Mutations in a nanobody against a cyanobacterial NIL domain-containing protein

The target was a NIL domain-containing protein from Cyanophyceae: MSSDTATTELRIRLCIPEPRRNEPIIYTLITEYQLQVNIAAATMGANGIGEGWFDLSLAGPSERIEEAIAYLRTNGLEVWTESEPTDW

The starting nanobody, numbered sequentially along its chain, was: QVQLQESGGGLVQAGGSLRLSCAASGHTFNILIMGWFRQAPGKEREFVGAITWLLGRISYADSVKDRFTISRDNAKNTVYLEMNNLKPEDTAVYYCAAKKAVLLGGGSYTDEIYWGQGTQVTVSS

A model of the two together, with the target as the first chain:
């Protein structure tokens, strides 16, 4: 049941710290994890100073999405997935 | 830091309606969930309802389901609680809460909860 798993979509919020802005993070998600990536929103500090926040939609096989999130977290990037409203 | 400001509390007769607002200001980018809690005299603070920031998913406590409605205005970083068909047992101090992801350094993260000052809602019979 591997490669023919239906495509799914996951929304994440990704923080890219200022020192890491020149890394091709989104390019890697697309090219190495073969995901369709849509930027739903982004917030950057004035003149690009400070961290960047990106609301992304990742579409592809669930296994690839999981690998991509693991890649981001293993590389020390803040990744949040949707929380439960009761998760306090 | 995040500051939360509630407004809209007051005295209302049973069966009436009231709308609470909670405006978030300061460093709001990492807010994950915003919600409402309440604390009646002599009782523990209890969950009323919450909305997630990313997808807008909502949950309510059973005791207020179908009477209370949560909404948000993303442009104003504001969450609302519309309370209808109020009952004396809804009398409490209502607190806005925000759960925020906080960077600890070295790539580590934790969740922190920020609270407003509270606004009194009193429902008279």
């Amino acid at each position: 049941m591997s490669s023919d798993t239906a495509t799914t979509e996951l929304r994440i919020r990704l923080c890219i710290p200022e020192p890491r802005r020149n890394e091709p993070i989104i390019y890697t998600l697309i090219t190495e994890y073969q995901l369709q990536v849509n930027i739903a929103a982004a917030t950057m500090g004035a003149n690009g100073i400070g961290e960047g926040w990106f609301d992304l939609s990742l579409a592809g096989p669930s296994e690839r999405i999981e690998e991509a999130i693991a890649y981001l977290r293993t590389n020390g990037l803040e990744v949040w997935t949707e929380s439960e409203p009761t998760d306090w | 830091q995040v500051q939360l400001q509630e407004s809209g509390g007051g005295l209302v007769q049973a069966g009436g309606s009231l709308r609470l607002s909670c405006a978030a200001s300061g460093h709001t980018f990492n807010i994950l969930i915003m919600g409402w809690f309440r604390q009646a005299p002599g009782k523990e603070r209890e969950f009323v309802g919450a909305i997630t920031w990313l997808l807008g998913r909502i949950s309510y406590a059973d005791s207020v389901k179908d009477r209370f409605t949560i909404s948000r205005d993303n442009a104003k970083n504001t969450v609302y609680l519309e309370m209808n068909n109020l009952k004396p047992e809804d009398t409490a101090v209502y607190y806005c809460a925000a759960k925020k992801a906080v960077l600890l350094g070295g790539g580590s993260y934790t969740d922190e909860i920020y609270w407003g000052q509270g606004t009194q809602v009193t429902v008279s019979s």

All structures and effects described here came from a prediction model, not from measurement, and real binding may differ.

Design 1. We began with A50S in the binder's CDR2. The starting nanobody had no reliable placement on the target, so Ala50 had no contacts to report. Predicted binding with A50S worsened. The variant was equally hard to place, leaving no structural explanation, and the starting nanobody remained the parent sequence.

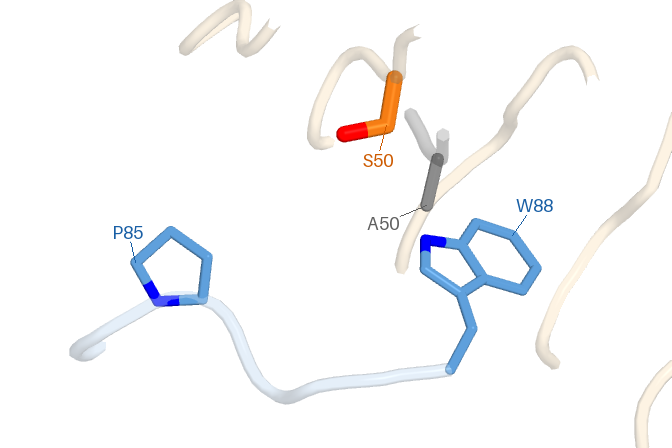
A50S near target Pro85 and Trp88, with the old side chain gray, the new one orange and target residues blue. In every panel, a dashed line is a polar contact in that particular model; the description keeps to bonds found in a majority of the models.

Design 2. Next came A97V and L103Q in CDR3, where neither original residue had a known partner. With the parent sequence as the baseline, the pair left predicted affinity about level. The binding mode was still unresolved, and neither mutation was kept.

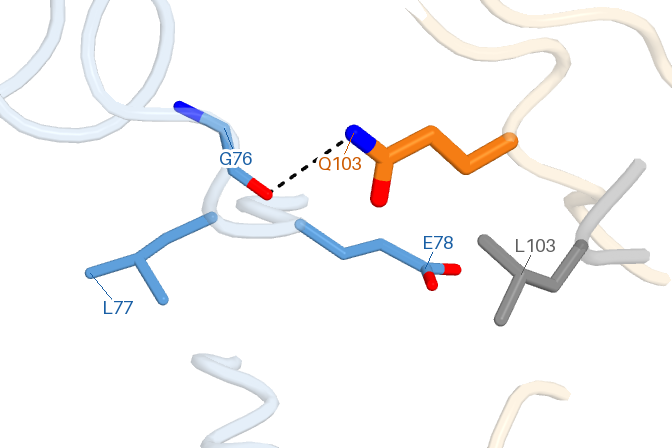
L103Q near target Gly76, Leu77 and Glu78.

Design 3. The same two binder positions, still without assigned contacts, received A97W and L103K. This yielded a binder expected to grip the target less firmly than the parent sequence. With no trustworthy complex, we could blame neither the bulky tryptophan nor the charged lysine, and both were dropped.

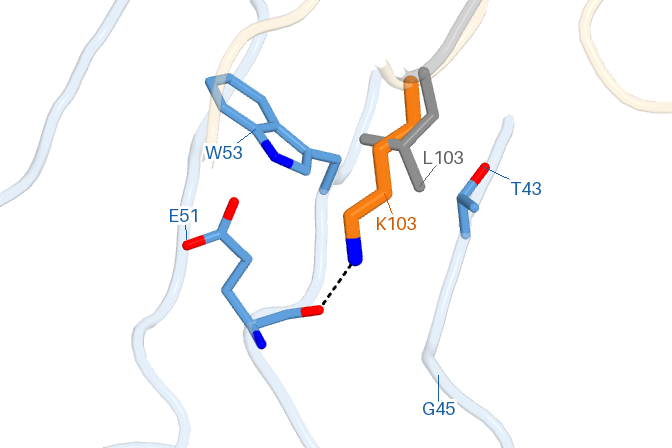
L103K near target Thr43, Gly45, Glu51 and Trp53, with the old binder laid onto the new pose.

Design 4. N30Y replaced a small polar CDR1 residue, also without known contacts, with an aromatic one. With N30Y, the nanobody was predicted to bind more avidly. A defined complex now appeared, with Tyr30 resting against the target's Trp53 and Trp80. Tryptophans offer broad, flat surfaces, and a ring meeting both probably helped anchor the loop. This became the parent sequence.

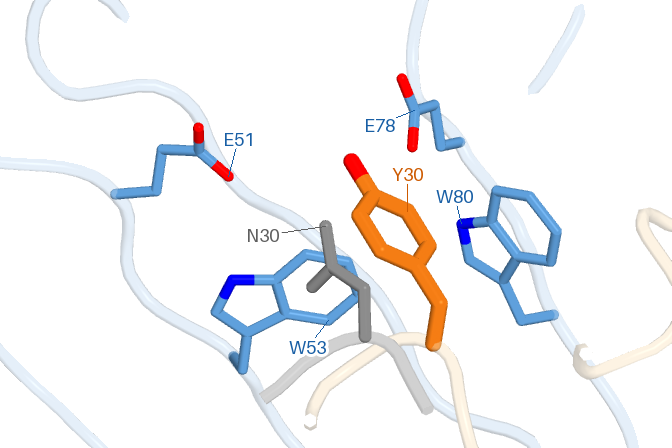
N30Y beside target Glu51, Trp53, Glu78 and Trp80.

Design 5. A50S was then made in this background, where the binder's Ala50 lay against target Pro85 and Trp88. The variant, set against the parent sequence, was a far weaker binder in the model. It lost its defined placement and was discarded. A hydroxyl between two largely nonpolar rings may have given up water without finding a hydrogen-bond partner.

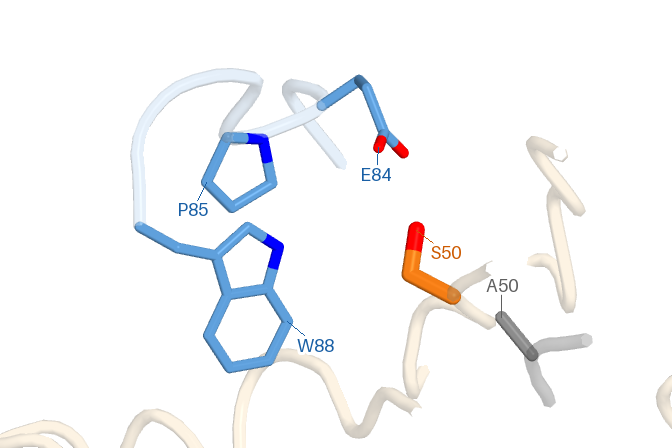
A50S beside target Glu84, Pro85 and Trp88.

Design 6. L32K changed a CDR1 leucine that sat against target Arg13, Thr81 and Glu82. Predicted binding worsened sharply, and the mutation was dropped. The model could no longer settle on a complex. Although Glu82 might seem to invite a lysine, Arg13 carries a like charge, and the leucine had probably been fitting against the nonpolar parts of these side chains.

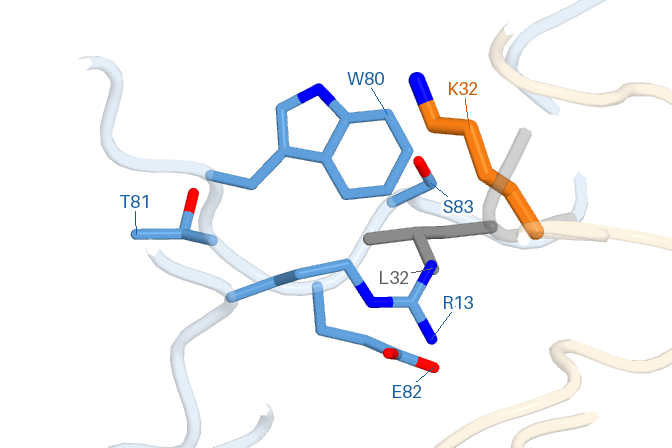
L32K among target Arg13, Trp80, Thr81, Glu82 and Ser83.

Design 7. L104P altered a CDR3 residue whose side chain touched target Ile69, Val79 and Thr81, and whose backbone hydrogen-bonded to Arg73 and to the backbone of Val79. Relative to the parent sequence, it greatly lowered predicted affinity and was not kept. No dependable binding mode remained. Proline has no amide hydrogen and restricts the chain, so it likely disrupted pairing with the target's backbone.

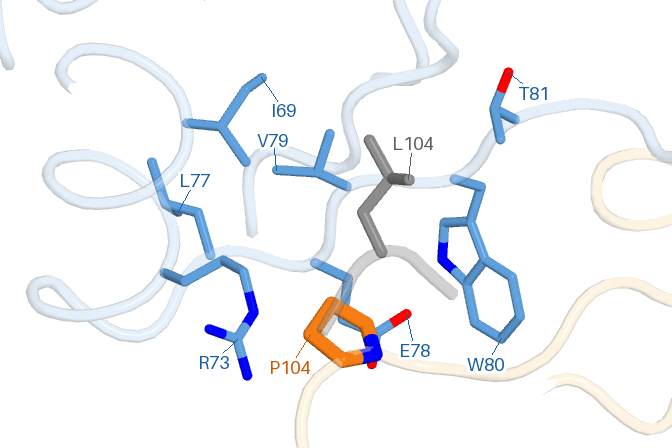
L104P near target Ile69, Arg73, Val79 and Thr81, with the variant laid onto the earlier design's pose.

Design 8. A101L and L103G came together in CDR3, where Ala101 touched target Trp80 and Leu103 touched both Glu78 and Trp80. The resulting binder was expected to hold the target less firmly, so the parent sequence stood. Its placement became uncertain. Crowding at position 101, lost packing at 103, or both could have been responsible.

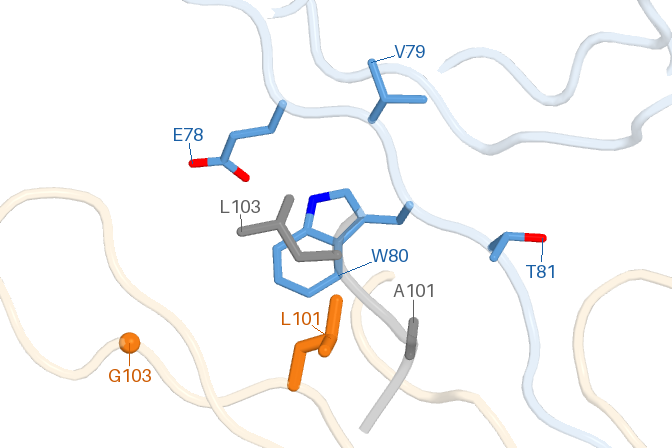
A101L and L103G near target Glu78, Val79, Trp80 and Thr81, with the variant laid onto the earlier design's pose.

Design 9. A101G removed the binder's methyl group that lay against target Trp80. With this mutation, the nanobody was predicted to bind far more avidly. Gly101 only grazed target Trp80 and Thr81, while binder Ala50 lost contact with Pro85 and Leu54 stopped packing against Glu82. The contacts therefore did not explain the gain. Glycine may have relieved crowding or allowed a more favorable bend in CDR3. The new parent sequence carried N30Y and A101G.

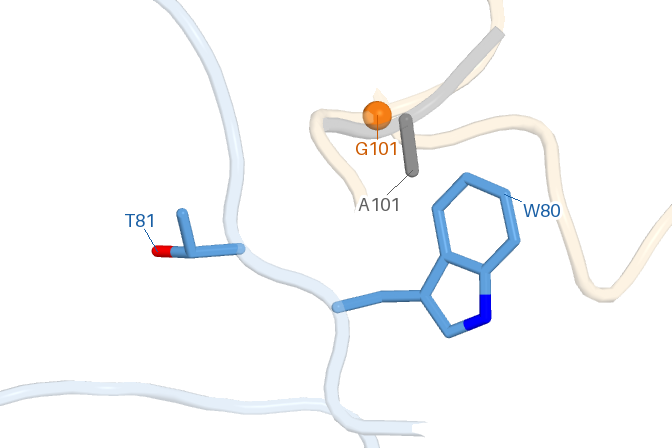
A101G beside target Trp80 and Thr81.

Design 10. L54S shortened a CDR2 leucine that nestled against target Arg11, Ile12 and Asp55, with backbone hydrogen bonds to Arg11 and Glu82. The variant was a weaker predicted binder than the parent sequence and was set aside. Ser54 still touched Arg11, kept the Glu82 bond and gained hydrogen bonds to Arg13 and Asp55. However, it lost the Arg11 bond and the packing against Ile12 and Asp55, and nearby contacts shifted. The new polar bonds apparently could not replace the leucine's nonpolar bulk.

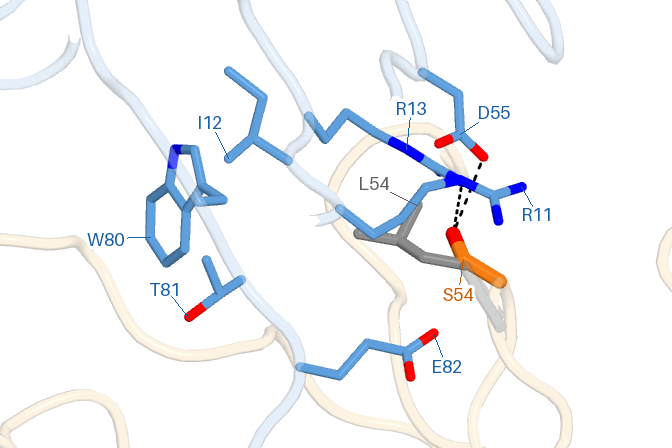
L54S among target Arg11, Ile12, Arg13, Asp55 and Glu82.

Design 11. Y30N restored the original asparagine where the binder's tyrosine spanned target Trp53 and Trp80. Binding worsened in the prediction, and Tyr30 stayed. Asn30 reached only Trp80, and binder Leu32 lost its contacts with Arg13, Thr81 and Glu82, although Ile33 and Phe47 gained some toward the target's tail. The ring thus seemed to help seat the neighboring part of CDR1 as well.

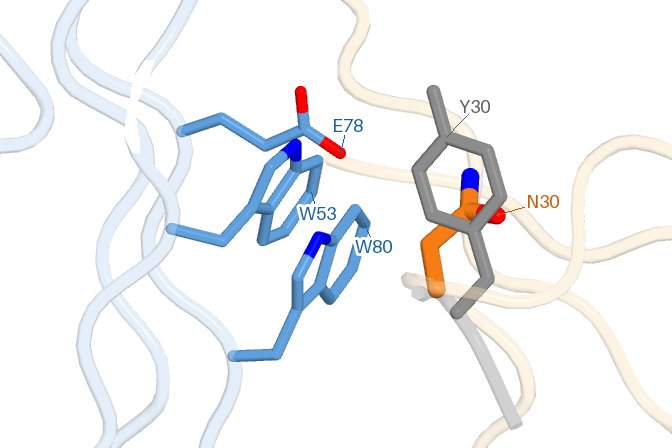
Y30N beside target Trp53, Glu78 and Trp80.

Design 12. F29Q in CDR1 was combined with W53S in CDR2. Binder Phe29 touched target Thr43 and Trp53 and made a backbone hydrogen bond to Arg13, while the binder's own Trp53 made only a backbone hydrogen bond to Glu82. Against the parent sequence, the pair raised predicted affinity. Both backbone bonds survived, Gln29 kept the contact with target Trp53 but not Thr43, and binder Leu54 regained its packing against Glu82. Shedding bulk may have let the loops settle, though neither mutation could be credited alone. Both joined N30Y and A101G in the parent sequence.

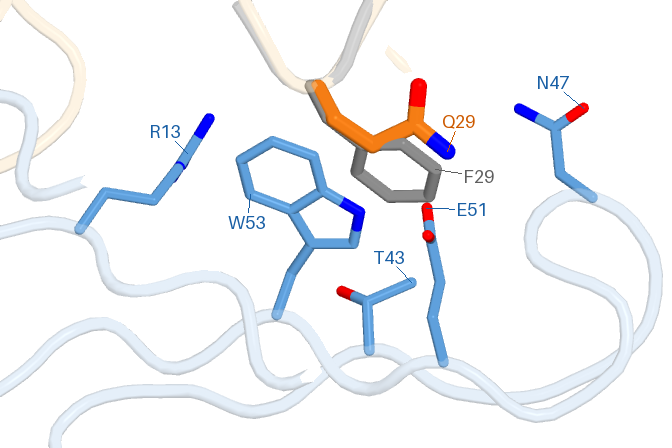
F29Q near target Arg13, Thr43, Asn47, Glu51 and Trp53.

Design 13. Y109F removed the hydroxyl from a CDR3 tyrosine that had no persistent contact with the target. It yielded a binder expected to grip far less firmly, and it was dropped. The complex was no longer well defined, which the target contacts could not account for. Perhaps the hydroxyl had supported the loop's shape from within the nanobody.

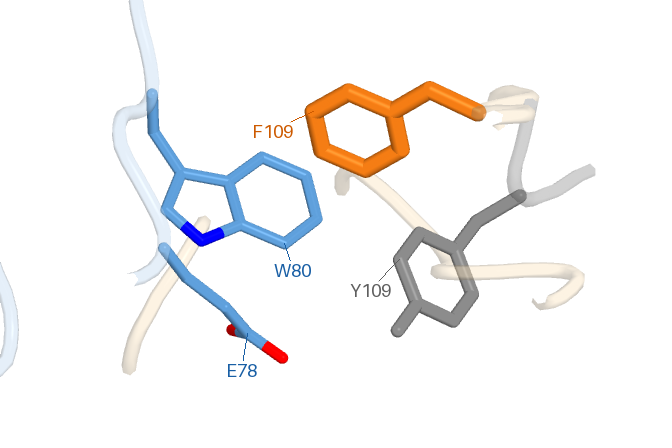
Y109F with target Glu78 and Trp80, the variant laid onto the earlier design's pose.

Design 14. L104G removed the binder side chain that lay against target Val79 and Thr81, at a position with backbone bonds to Arg73 and Val79. The nanobody was now predicted to bind less avidly, so Leu104 stayed. Gly104 kept both bonds but lost the packing. Binder Gly107 gained hydrogen bonds to Thr81 and Ser83, while Val102 lost its bond to Thr81, Lys99 its bond to Asp87, and Leu32 its contact with Thr81. Taken with the proline result, this suggested that both backbone and side chain mattered here.

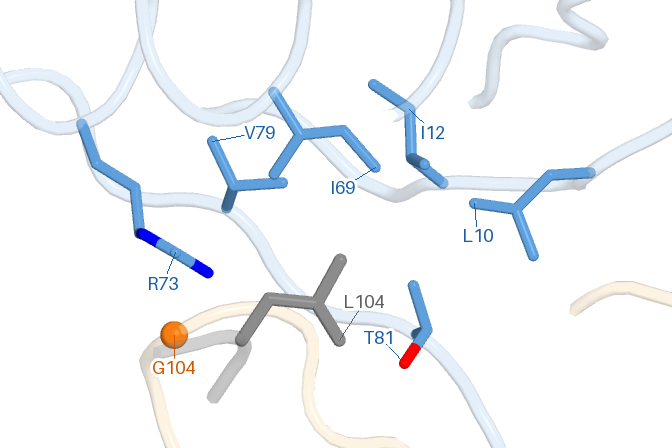
L104G near target Leu10, Ile12, Ile69, Arg73, Val79 and Thr81.

Design 15. K99Q and G101T were paired in CDR3. Lys99 hydrogen-bonded to the backbone of target Asp87 and leaned on Trp88, and Gly101 lightly brushed Trp80 and Thr81. Set against the parent sequence, this variant was a much weaker binder in the model and was discarded. It could not be placed reliably. A branched threonine may have been too large where glycine had outdone alanine, but losing the lysine beside the acidic tail could also have contributed.

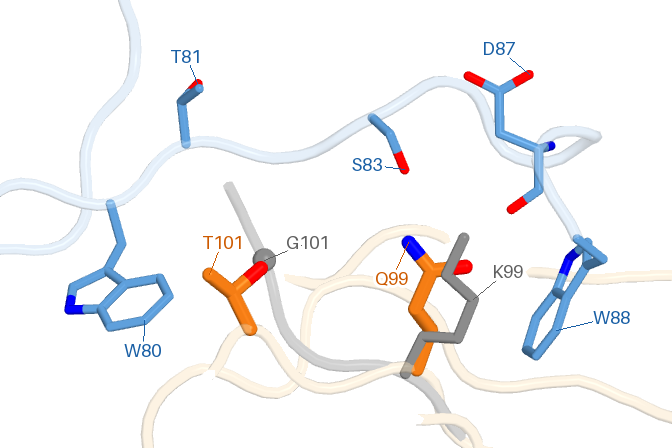
K99Q and G101T near target Trp80, Thr81, Asp87 and Trp88, with the variant laid onto the earlier design's pose.

Design 16. A98Q lengthened a CDR3 residue that made only glancing contact with target Trp88. Predicted binding held about steady. Gln98 was just as marginal to Trp88, although binder Leu104 picked up a contact with Ile69. The side chain probably contributed little to the interface, and the parent sequence was unchanged.

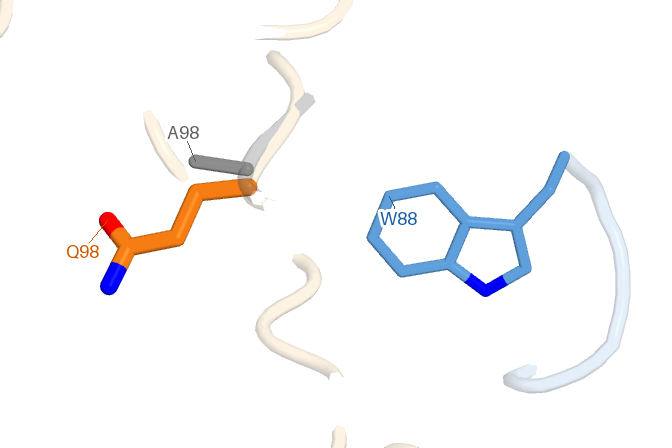
A98Q beside target Trp88.

Design 17. A50Y put a large ring in CDR2 where the binder's alanine met target Pro85 and Trp88. Compared with the parent sequence, it lowered predicted affinity and was not kept. Tyr50 touched only Pro85, binder Phe47 lost Trp88, and Thr52 and Arg57 lost Pro85. The ring probably pushed the target's tail away. Since serine had also fared poorly, this site seemed to suit a small nonpolar residue.

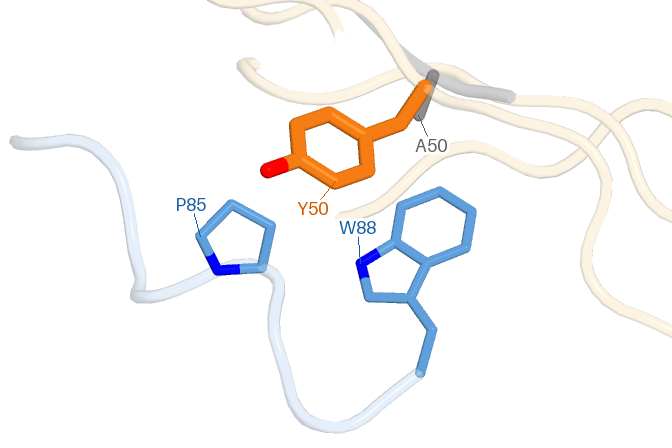
A50Y beside target Pro85 and Trp88.

The best design overall was design 12, which carried F29Q, N30Y, W53S and A101G. It had a confidently modelled interface and was predicted to bind far better than the starting nanobody: QVQLQESGGGLVQAGGSLRLSCAASGHTQYILIMGWFRQAPGKEREFVGAITSLLGRISYADSVKDRFTISRDNAKNTVYLEMNNLKPEDTAVYYCAAKKGVLLGGGSYTDEIYWGQGTQVTVSS

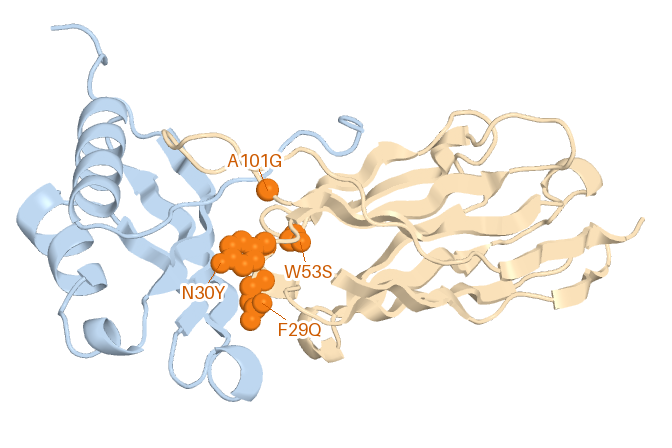
The whole final complex, with the target pale blue, the binder pale orange and side chains that differ from the start as orange spheres.

So what did this target want? The predictions favored an aromatic residue at binder position 30, spanning target Trp53 and Trp80, and leucines at 32 and 54, against the nonpolar parts of the surface around Arg11, Ile12, Arg13 and Glu82. In CDR3, they favored glycine at 101, followed by a stretch that paired backbone to backbone with target Thr81 and Val79 through Val102 and Leu104, with the leucine adding side-chain packing. Gln29 and Ser53 were favored as a pair.

The target's tail supplied the other main anchor in the model. Its Trp88 met binder Ile33, Phe37, Phe47, Ala50, Ala97, Lys99 and Ile113, a largely nonpolar set with a small residue preferred at 50. Binder Arg57 formed salt bridges with target Glu82 and Glu84, and Thr52 hydrogen-bonded to Glu82, though neither was tested by mutation.

The predictions argued against lysine at 32, serine at 54, serine or tyrosine at 50, proline or glycine at 104, and probably any added bulk at 101. They also favored keeping Tyr109, even though it had no lasting contact with the target.